# Designing a nanobody against a ubiquitin-like domain

The target is a ubiquitin-like domain-containing protein from the NPAAA clade.

Target sequence: MATSRGRPPKRKSPDDNEATDNIQINFSIIDQDGRHMYFKVNHNLELIKVFKDFCERKNLEYETMQFLCDGIHIKGKHTPKMLNMEDDAEIFAATHQVGGGGDMRC

Starting nanobody, numbered sequentially rather than by an antibody scheme: EVQLVESGGGLVQPGRSLTLSCAASGFVSSILFIGWYRQAPGKQRELVAAILDENPIYADSVKGRFTISRDNAKNSIYLQMNSLRPEDTALYYCAALLRRNYRFYWGQGTQVTVSS

In silico complex, binder last:
């Protein structure tokens, strides 16, 4: 029964649904003061671009920040699609800390 | 929603210690982030210390002097402030972010004054 699908090349390219779609995701980043900044991006966009824009507008150092969605840490390499983000999702931005233990115990 | 009630503020001399308490009630199981903020006259409100998930976060200006802790049985957090300095003078607020609605809830504040 199998149709010979004419040996199509392996379609790992992003030109199918993932790279060329126009799916936009709305979300907000909530800072430590409880203020929201709103974004709308293609769901394939790496979030690092968003996080750096957020930090620039807030006059924050990107490298000092951590970002959470649903209490889970997210990285700049993630995309809304990779995270299965729903529209109107909320991301919490907080200062990155080594922890209270630091280099020396007090 | 949650309600936050701070206590323990006061007037102390430099070098002394003070402990702030914040009691939380309401939907406390939904708290994702809870901690202490302060605002001095003429300055912006700043984070002092908080617990995100189970990890403490400290402002650089208070590391080594302040310790945040949590007592889940009492739904309370505490800020132990040692080696207090005049620049620690501020109105200290407890605040919490709830996971269920991603809204911040704030206490009324407790004044800490460090002066000779």

All structures and binding effects here are computed predictions, not measurements.

1. The first design changes binder Phe33 to Met in CDR1 and Ile57 to His in CDR2. Phe33 rests on target Phe92, while Ile57 only grazes the target. Which is predicted to bind more tightly, this variant or the starting nanobody? The starting nanobody, which remains the running best. The variant cannot be placed reliably on the target. Losing ring-to-ring packing may be the cause, but the two substitutions cannot be separated.

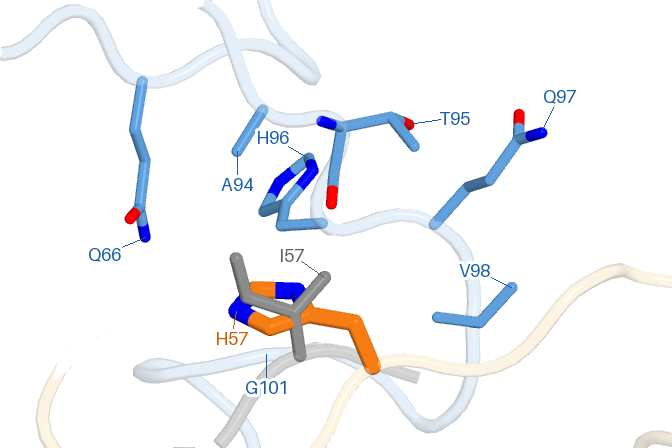
Ile57 to His near target Gln66, Ala94, Thr95 and Gln97, with the old side chain gray, the new one orange and target residues blue. Here and below, any dashes link polar atoms that lie close in one sampled model; the description keeps to bonds found in a majority of the models.

2. Next comes Phe104 to Ile in CDR3, where the binder's ring lies against target Ile30, Gln32, Gly34 and Phe92. Would this swap improve predicted binding? No, it is a setback, and no dependable binding mode emerges. Isoleucine is also hydrophobic, but probably cannot span this patch as a flat ring does.

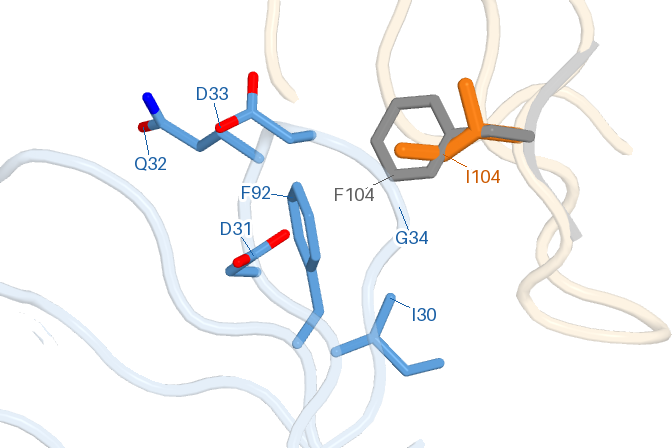
Phe104 to Ile, overlaid on the earlier pose, with target Ile30, Gln32, Gly34 and Phe92.

3. Binder Tyr102, in CDR3, contacts target Ile30, Glu90 and Phe92 and hydrogen-bonds to the backbone of target Asp70. Is modelled complex formation favoured or disfavoured by Tyr102 to Arg? Disfavoured, and the binder's placement becomes uncertain. Despite the acidic residues nearby, a flexible, charged side chain seems ill suited to this partly hydrophobic site.

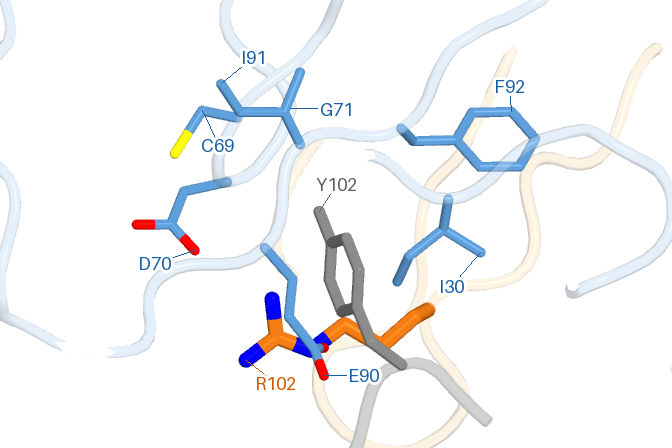
Tyr102 to Arg with target Ile30, Asp70, Glu90 and Phe92.

4. Binder Pro56, in CDR2, just brushes target Gln97. Compare the Pro56 to Tyr variant with the running best: which is expected to bind more tightly? Neither; they look equivalent, so proline stays. Tyrosine makes the same faint contact, suggesting that this position lies at the rim.

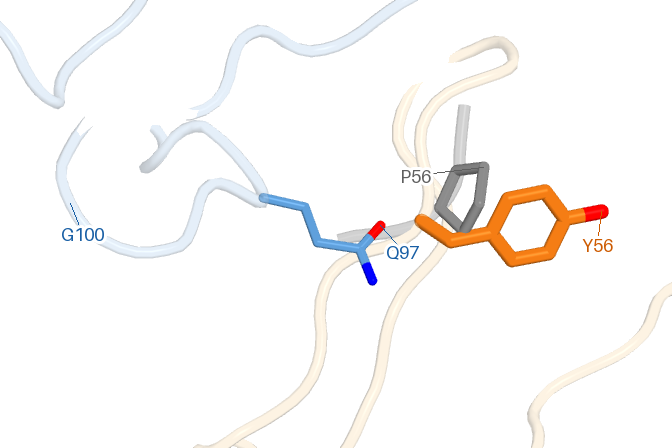
Pro56 to Tyr with target Gln97 and Gly100.

5. Binder Pro56 and Tyr58 both skim target Gln97. Would Pro56 to Asn with Tyr58 to Leu improve predicted binding? No, it is a lateral change and is not kept. Neither new residue holds a lasting contact, so the original touches probably contribute little.

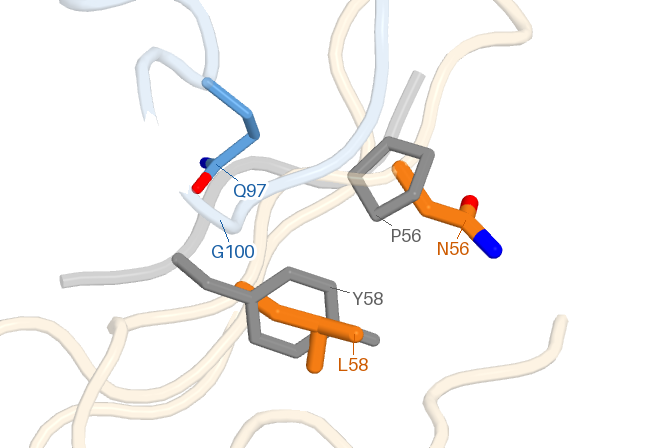
Pro56 to Asn and Tyr58 to Leu with target Gln97 and Gly100.

6. Phe33 to Tyr adds a hydroxyl to the binder ring that meets target Phe92. Is complex formation predicted to be favoured or disfavoured? Favoured, and this becomes the running best. Tyr33 keeps Phe92 and now also touches and hydrogen-bonds to target Gln32, while binder Tyr102 gains a hydrogen bond to the backbone of target Gly71. The likely benefit is a polar anchor added without sacrificing aromatic packing.

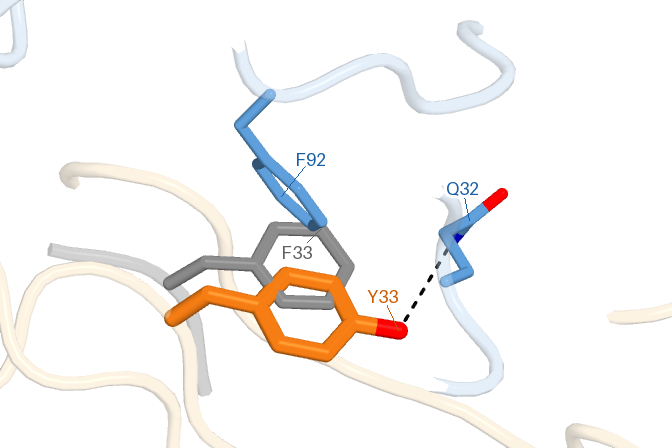
Phe33 to Tyr with target Gln32 and Phe92.

7. This design pairs Arg99 to His with Phe104 to Thr in the binder's CDR3. Arg99 hydrogen-bonds to the backbone of target Asp70, and Phe104 covers target Ile30, Gln32, Gly34 and Phe92. Does the variant or the running best have the tighter predicted binding? The running best, by far. The variant has no convincing docked arrangement. Either the missing ring or the shorter reach at 99 could be responsible.

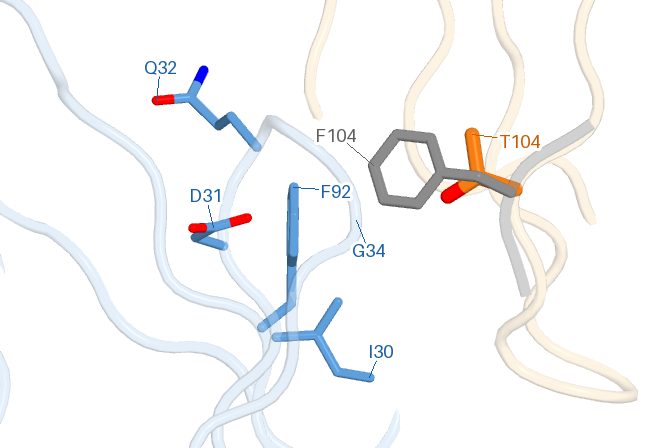
Phe104 to Thr, overlaid on the earlier pose, with target Ile30, Gln32, Gly34 and Phe92.

8. Binder Leu32, in CDR1, leans on target Gly71, and binder Phe104 on the patch around target Gly34. Would Leu32 to Thr with Phe104 to Tyr improve computed binding? No, it is a large setback, with no reliable placement. A hydroxyl at 104 may be hard to bury, or threonine may pack poorly at 32; this design cannot tell us which.

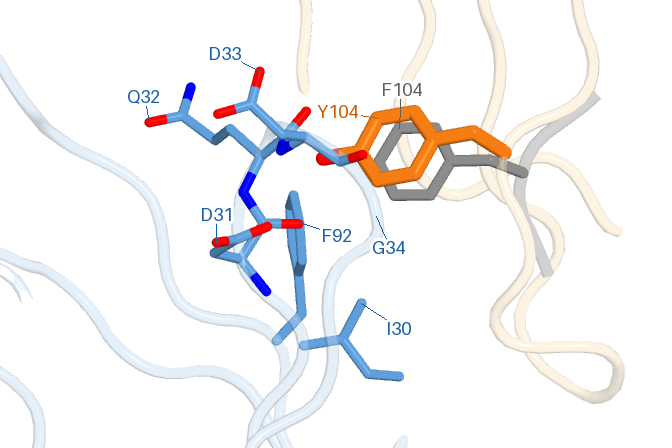
Phe104 to Tyr, overlaid on the earlier pose, with target Ile30, Gln32, Gly34 and Phe92.

9. Binder Ile57 hardly reaches the target, whereas Tyr102 sits against target Ile30, Glu90, Ile91 and Phe92 and hydrogen-bonds to the backbone at Asp70 and Gly71. Do Ile57 to Val and Tyr102 to Phe together favour or disfavour the modelled complex? They strongly disfavour it, leaving its geometry unresolved. Losing the hydroxyl that holds the target's loop is the likelier cause, though Val57 may contribute.

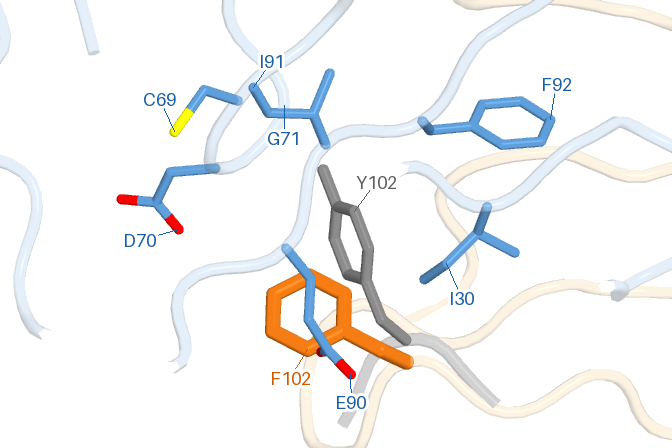
Tyr102 to Phe, overlaid on the earlier pose, with target Ile30, Asp70, Gly71, Glu90 and Phe92.

10. Leu97 to Val and Tyr102 to Val shrink two CDR3 side chains. Both old residues touch target Phe92, and Tyr102 also holds the target's Asp70 loop. Would this swap improve predicted binding? Yes, and both substitutions carry forward. Val97 has no stable contact, but Val102 nestles against target Ile30, Glu90 and Phe92, and its own backbone hydrogen-bonds to Glu90. Binder Arg100 gains a salt bridge to target Asp70, binder Leu32 takes over target Leu68 from binder Leu52, and binder Phe104 leaves target Ile30. A compact side chain may let CDR3 approach the target's strand more closely, although neither substitution is tested alone.

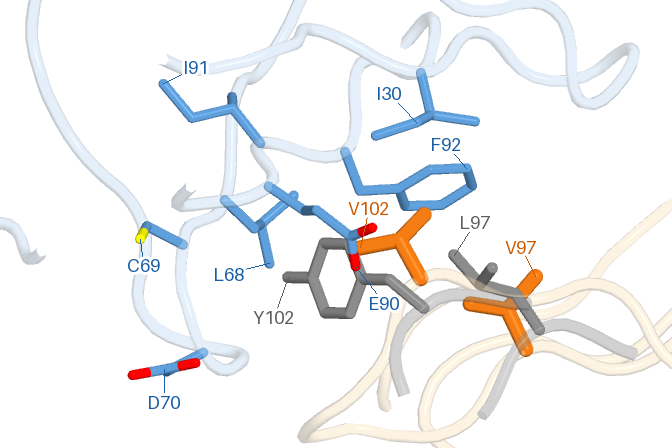
Tyr102 to Val and Leu97 to Val with target Ile30, Leu68, Asp70, Glu90 and Phe92.

11. Binder Tyr33 touches target Gln32 and Phe92 and hydrogen-bonds to the former. Compare Tyr33 to Val with the running best: which is predicted to bind more tightly? The running best, by a wide margin. The variant finds no clear seat, plausibly because valine has neither the ring nor the hydroxyl.

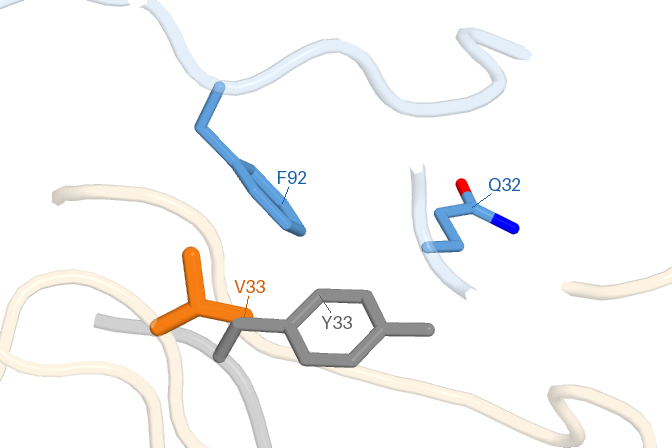
Tyr33 to Val with target Gln32 and Phe92.

12. Binder Leu32 now rests against target Leu68 and Gly71. Would Leu32 to Arg improve expected binding? No, it is a major setback, with no trustworthy model of the complex. A long, charged side chain probably fits badly where leucine makes nonpolar contacts.

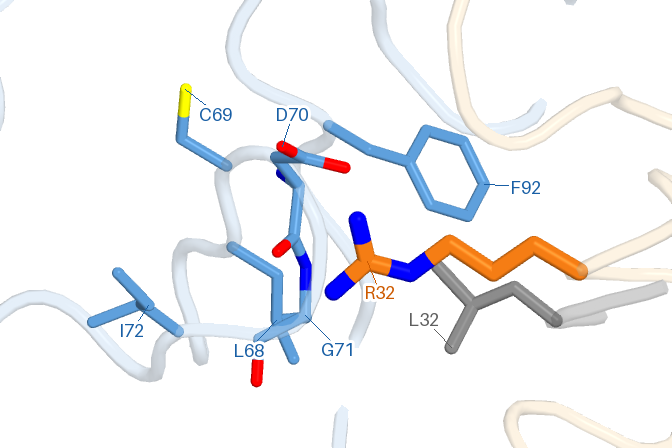
Leu32 to Arg with target Leu68, Asp70, Gly71 and Phe92.

13. Binder Val102 meets target Ile30, Glu90 and Phe92, with its backbone bonded to Glu90. Is predicted complex formation favoured or disfavoured by Val102 to Phe? Heavily disfavoured. The ring additionally reaches target Leu68, Cys69 and Ile91, but the hydrogen bond disappears, binder Leu32 loses target Gly71, and binder Leu52 loses target Phe92. The bulk seems to displace its neighbours without offering tyrosine's compensating hydrogen bonds.

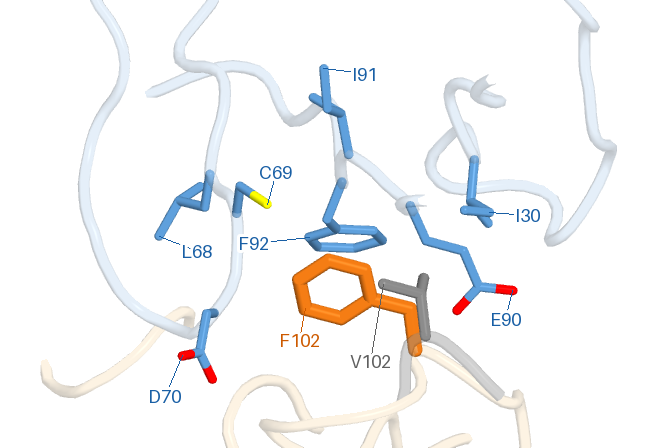
Val102 to Phe with target Ile30, Leu68, Cys69, Glu90, Ile91 and Phe92.

14. Phe104 to Thr now comes alone, replacing the binder ring that covers target Gln32, Gly34 and Phe92. Which is modelled to bind more tightly, the variant or the running best? The running best, by a long way, and the variant's position is uncertain. This substitution is damaging by itself, presumably because a small polar side chain leaves the patch uncovered.

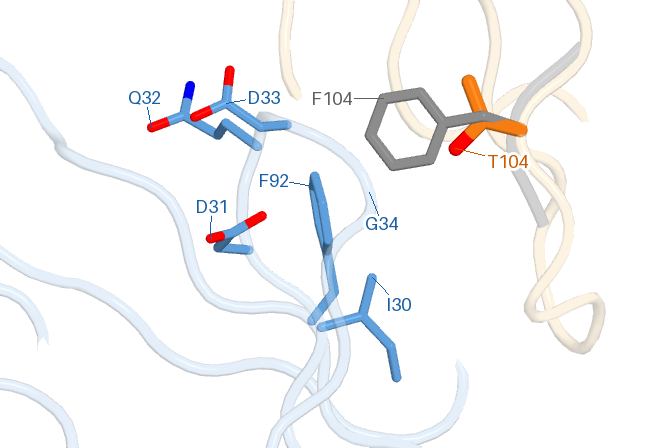
Phe104 to Thr, overlaid on the earlier pose, with target Gln32, Gly34 and Phe92.

15. Binder Arg99 now makes only glancing contact with target Asp70 and Gly71. Would Arg99 to Pro improve predicted binding? No, it is a sideways move, and arginine stays. Proline brushes the same residues, suggesting that the charge matters little in this version of CDR3.

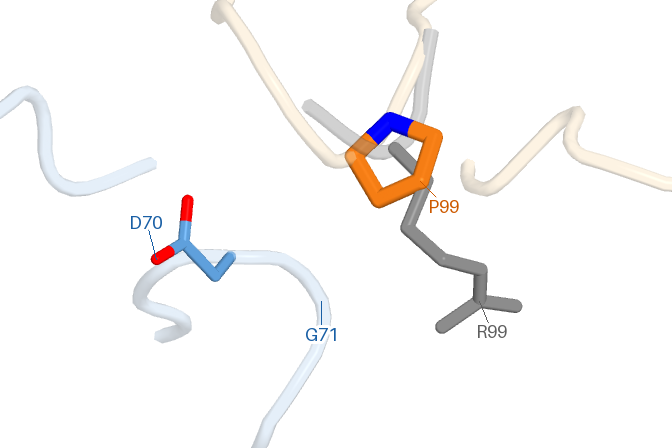
Arg99 to Pro with target Asp70 and Gly71.

16. Tyr33 to Ile replaces the binder ring that bridges target Gln32 and Phe92. Is the computed complex favoured or disfavoured? Strongly disfavoured, with no well-defined binding mode. As with valine here, a branched hydrophobic side chain apparently cannot replace the aromatic packing and hydrogen bond.

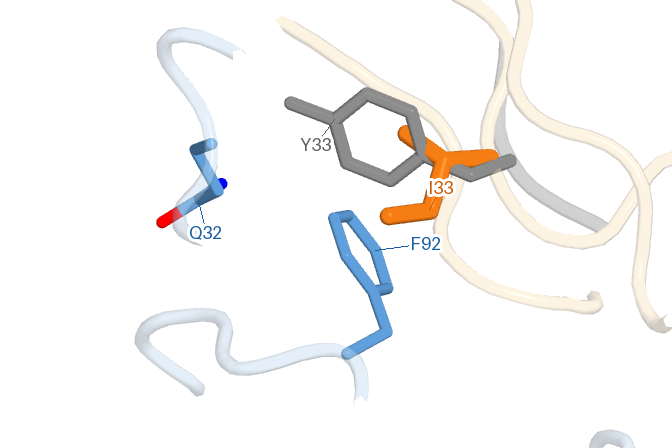
Tyr33 to Ile, overlaid on the earlier pose, with target Gln32 and Phe92.

17. Val102 to His puts a polar ring where the binder's valine touches target Ile30, Glu90 and Phe92. Is the variant or the running best expected to bind more tightly? The running best, by far. Histidine keeps those neighbours and binder Val97 reaches target Phe92, but the backbone hydrogen bond to target Glu90 goes, as does binder Arg100's salt bridge to target Asp70. As with phenylalanine, the ring may hold the backbone away from its partner.

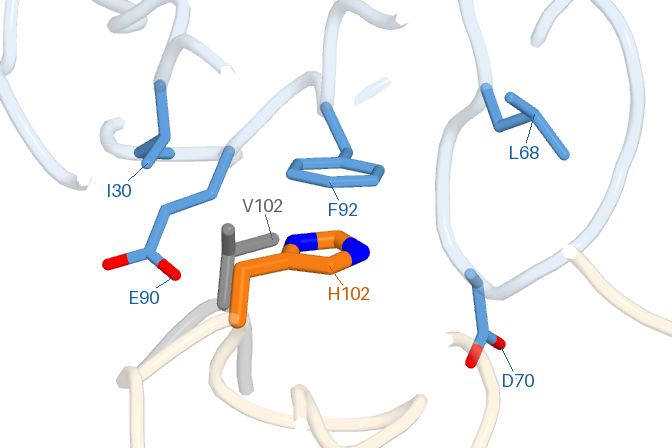
Val102 to His with target Ile30, Asp70, Glu90 and Phe92.

18. Binder Asn101, in CDR3, lightly touches target Glu90. Would Asn101 to Lys improve predicted binding? Yes, and it becomes the running best. Lysine still only grazes Glu90. Binder Leu52 regains target Leu68 and binder Val97 meets target Phe92, while binder Arg100 loses its salt bridge to target Asp70. Attraction to the acidic surroundings may help, but the contacts do not clearly explain the gain.

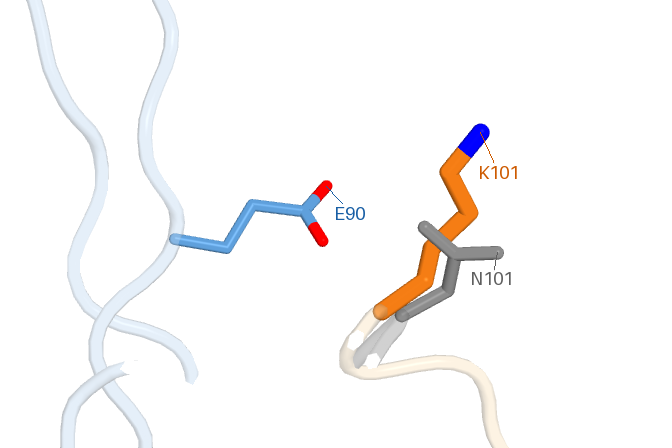
Asn101 to Lys with target Glu90.

The best design overall is design 18, carrying Phe33 to Tyr, Leu97 to Val, Asn101 to Lys and Tyr102 to Val. It is predicted to bind far better than the starting nanobody, with moderate confidence in the modelled interface.

Final sequence: EVQLVESGGGLVQPGRSLTLSCAASGFVSSILYIGWYRQAPGKQRELVAAILDENPIYADSVKGRFTISRDNAKNSIYLQMNSLRPEDTALYYCAAVLRRKVRFYWGQGTQVTVSS

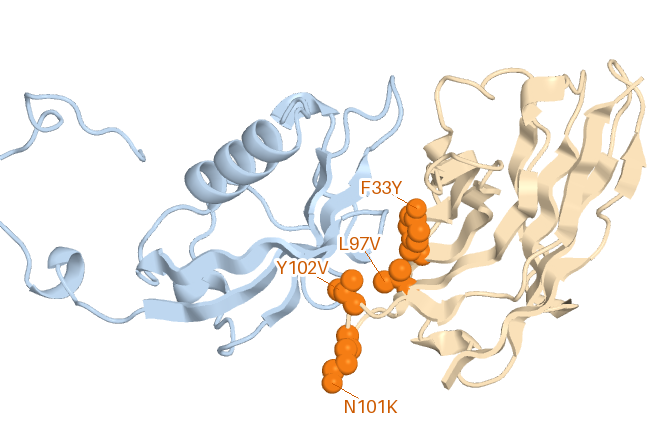
The final complex, with the target pale blue, the binder pale orange and side chains that differ from the start as orange spheres.

What does this target want from a binder? The predictions favour hydrophobic packing around target Phe92, supplied by binder Tyr33, Leu52, Val97, Val102 and Phe104, with hydrogen bonds to target Gln32 and Glu90 alongside. On the binder, they favour an aromatic ring at 33, preferably tyrosine, with phenylalanine at 104 and leucine at 32. Position 102 does best when packing comes with a hydrogen bond, through valine's backbone or, in the earlier designs, tyrosine's hydroxyl. Lysine is preferred to asparagine at 101. Binder Leu52 and framework Tyr37, which hydrogen-bonds to the backbone of target Gln32, also carry the interface but are never varied.

The predictions argue against branched side chains in place of the rings at binder positions 33 and 104, against arginine at 32 or 102, and against phenylalanine or histidine at 102. The substitutions tried at the rim, at 56 and 58, and proline at 99 make little predicted difference.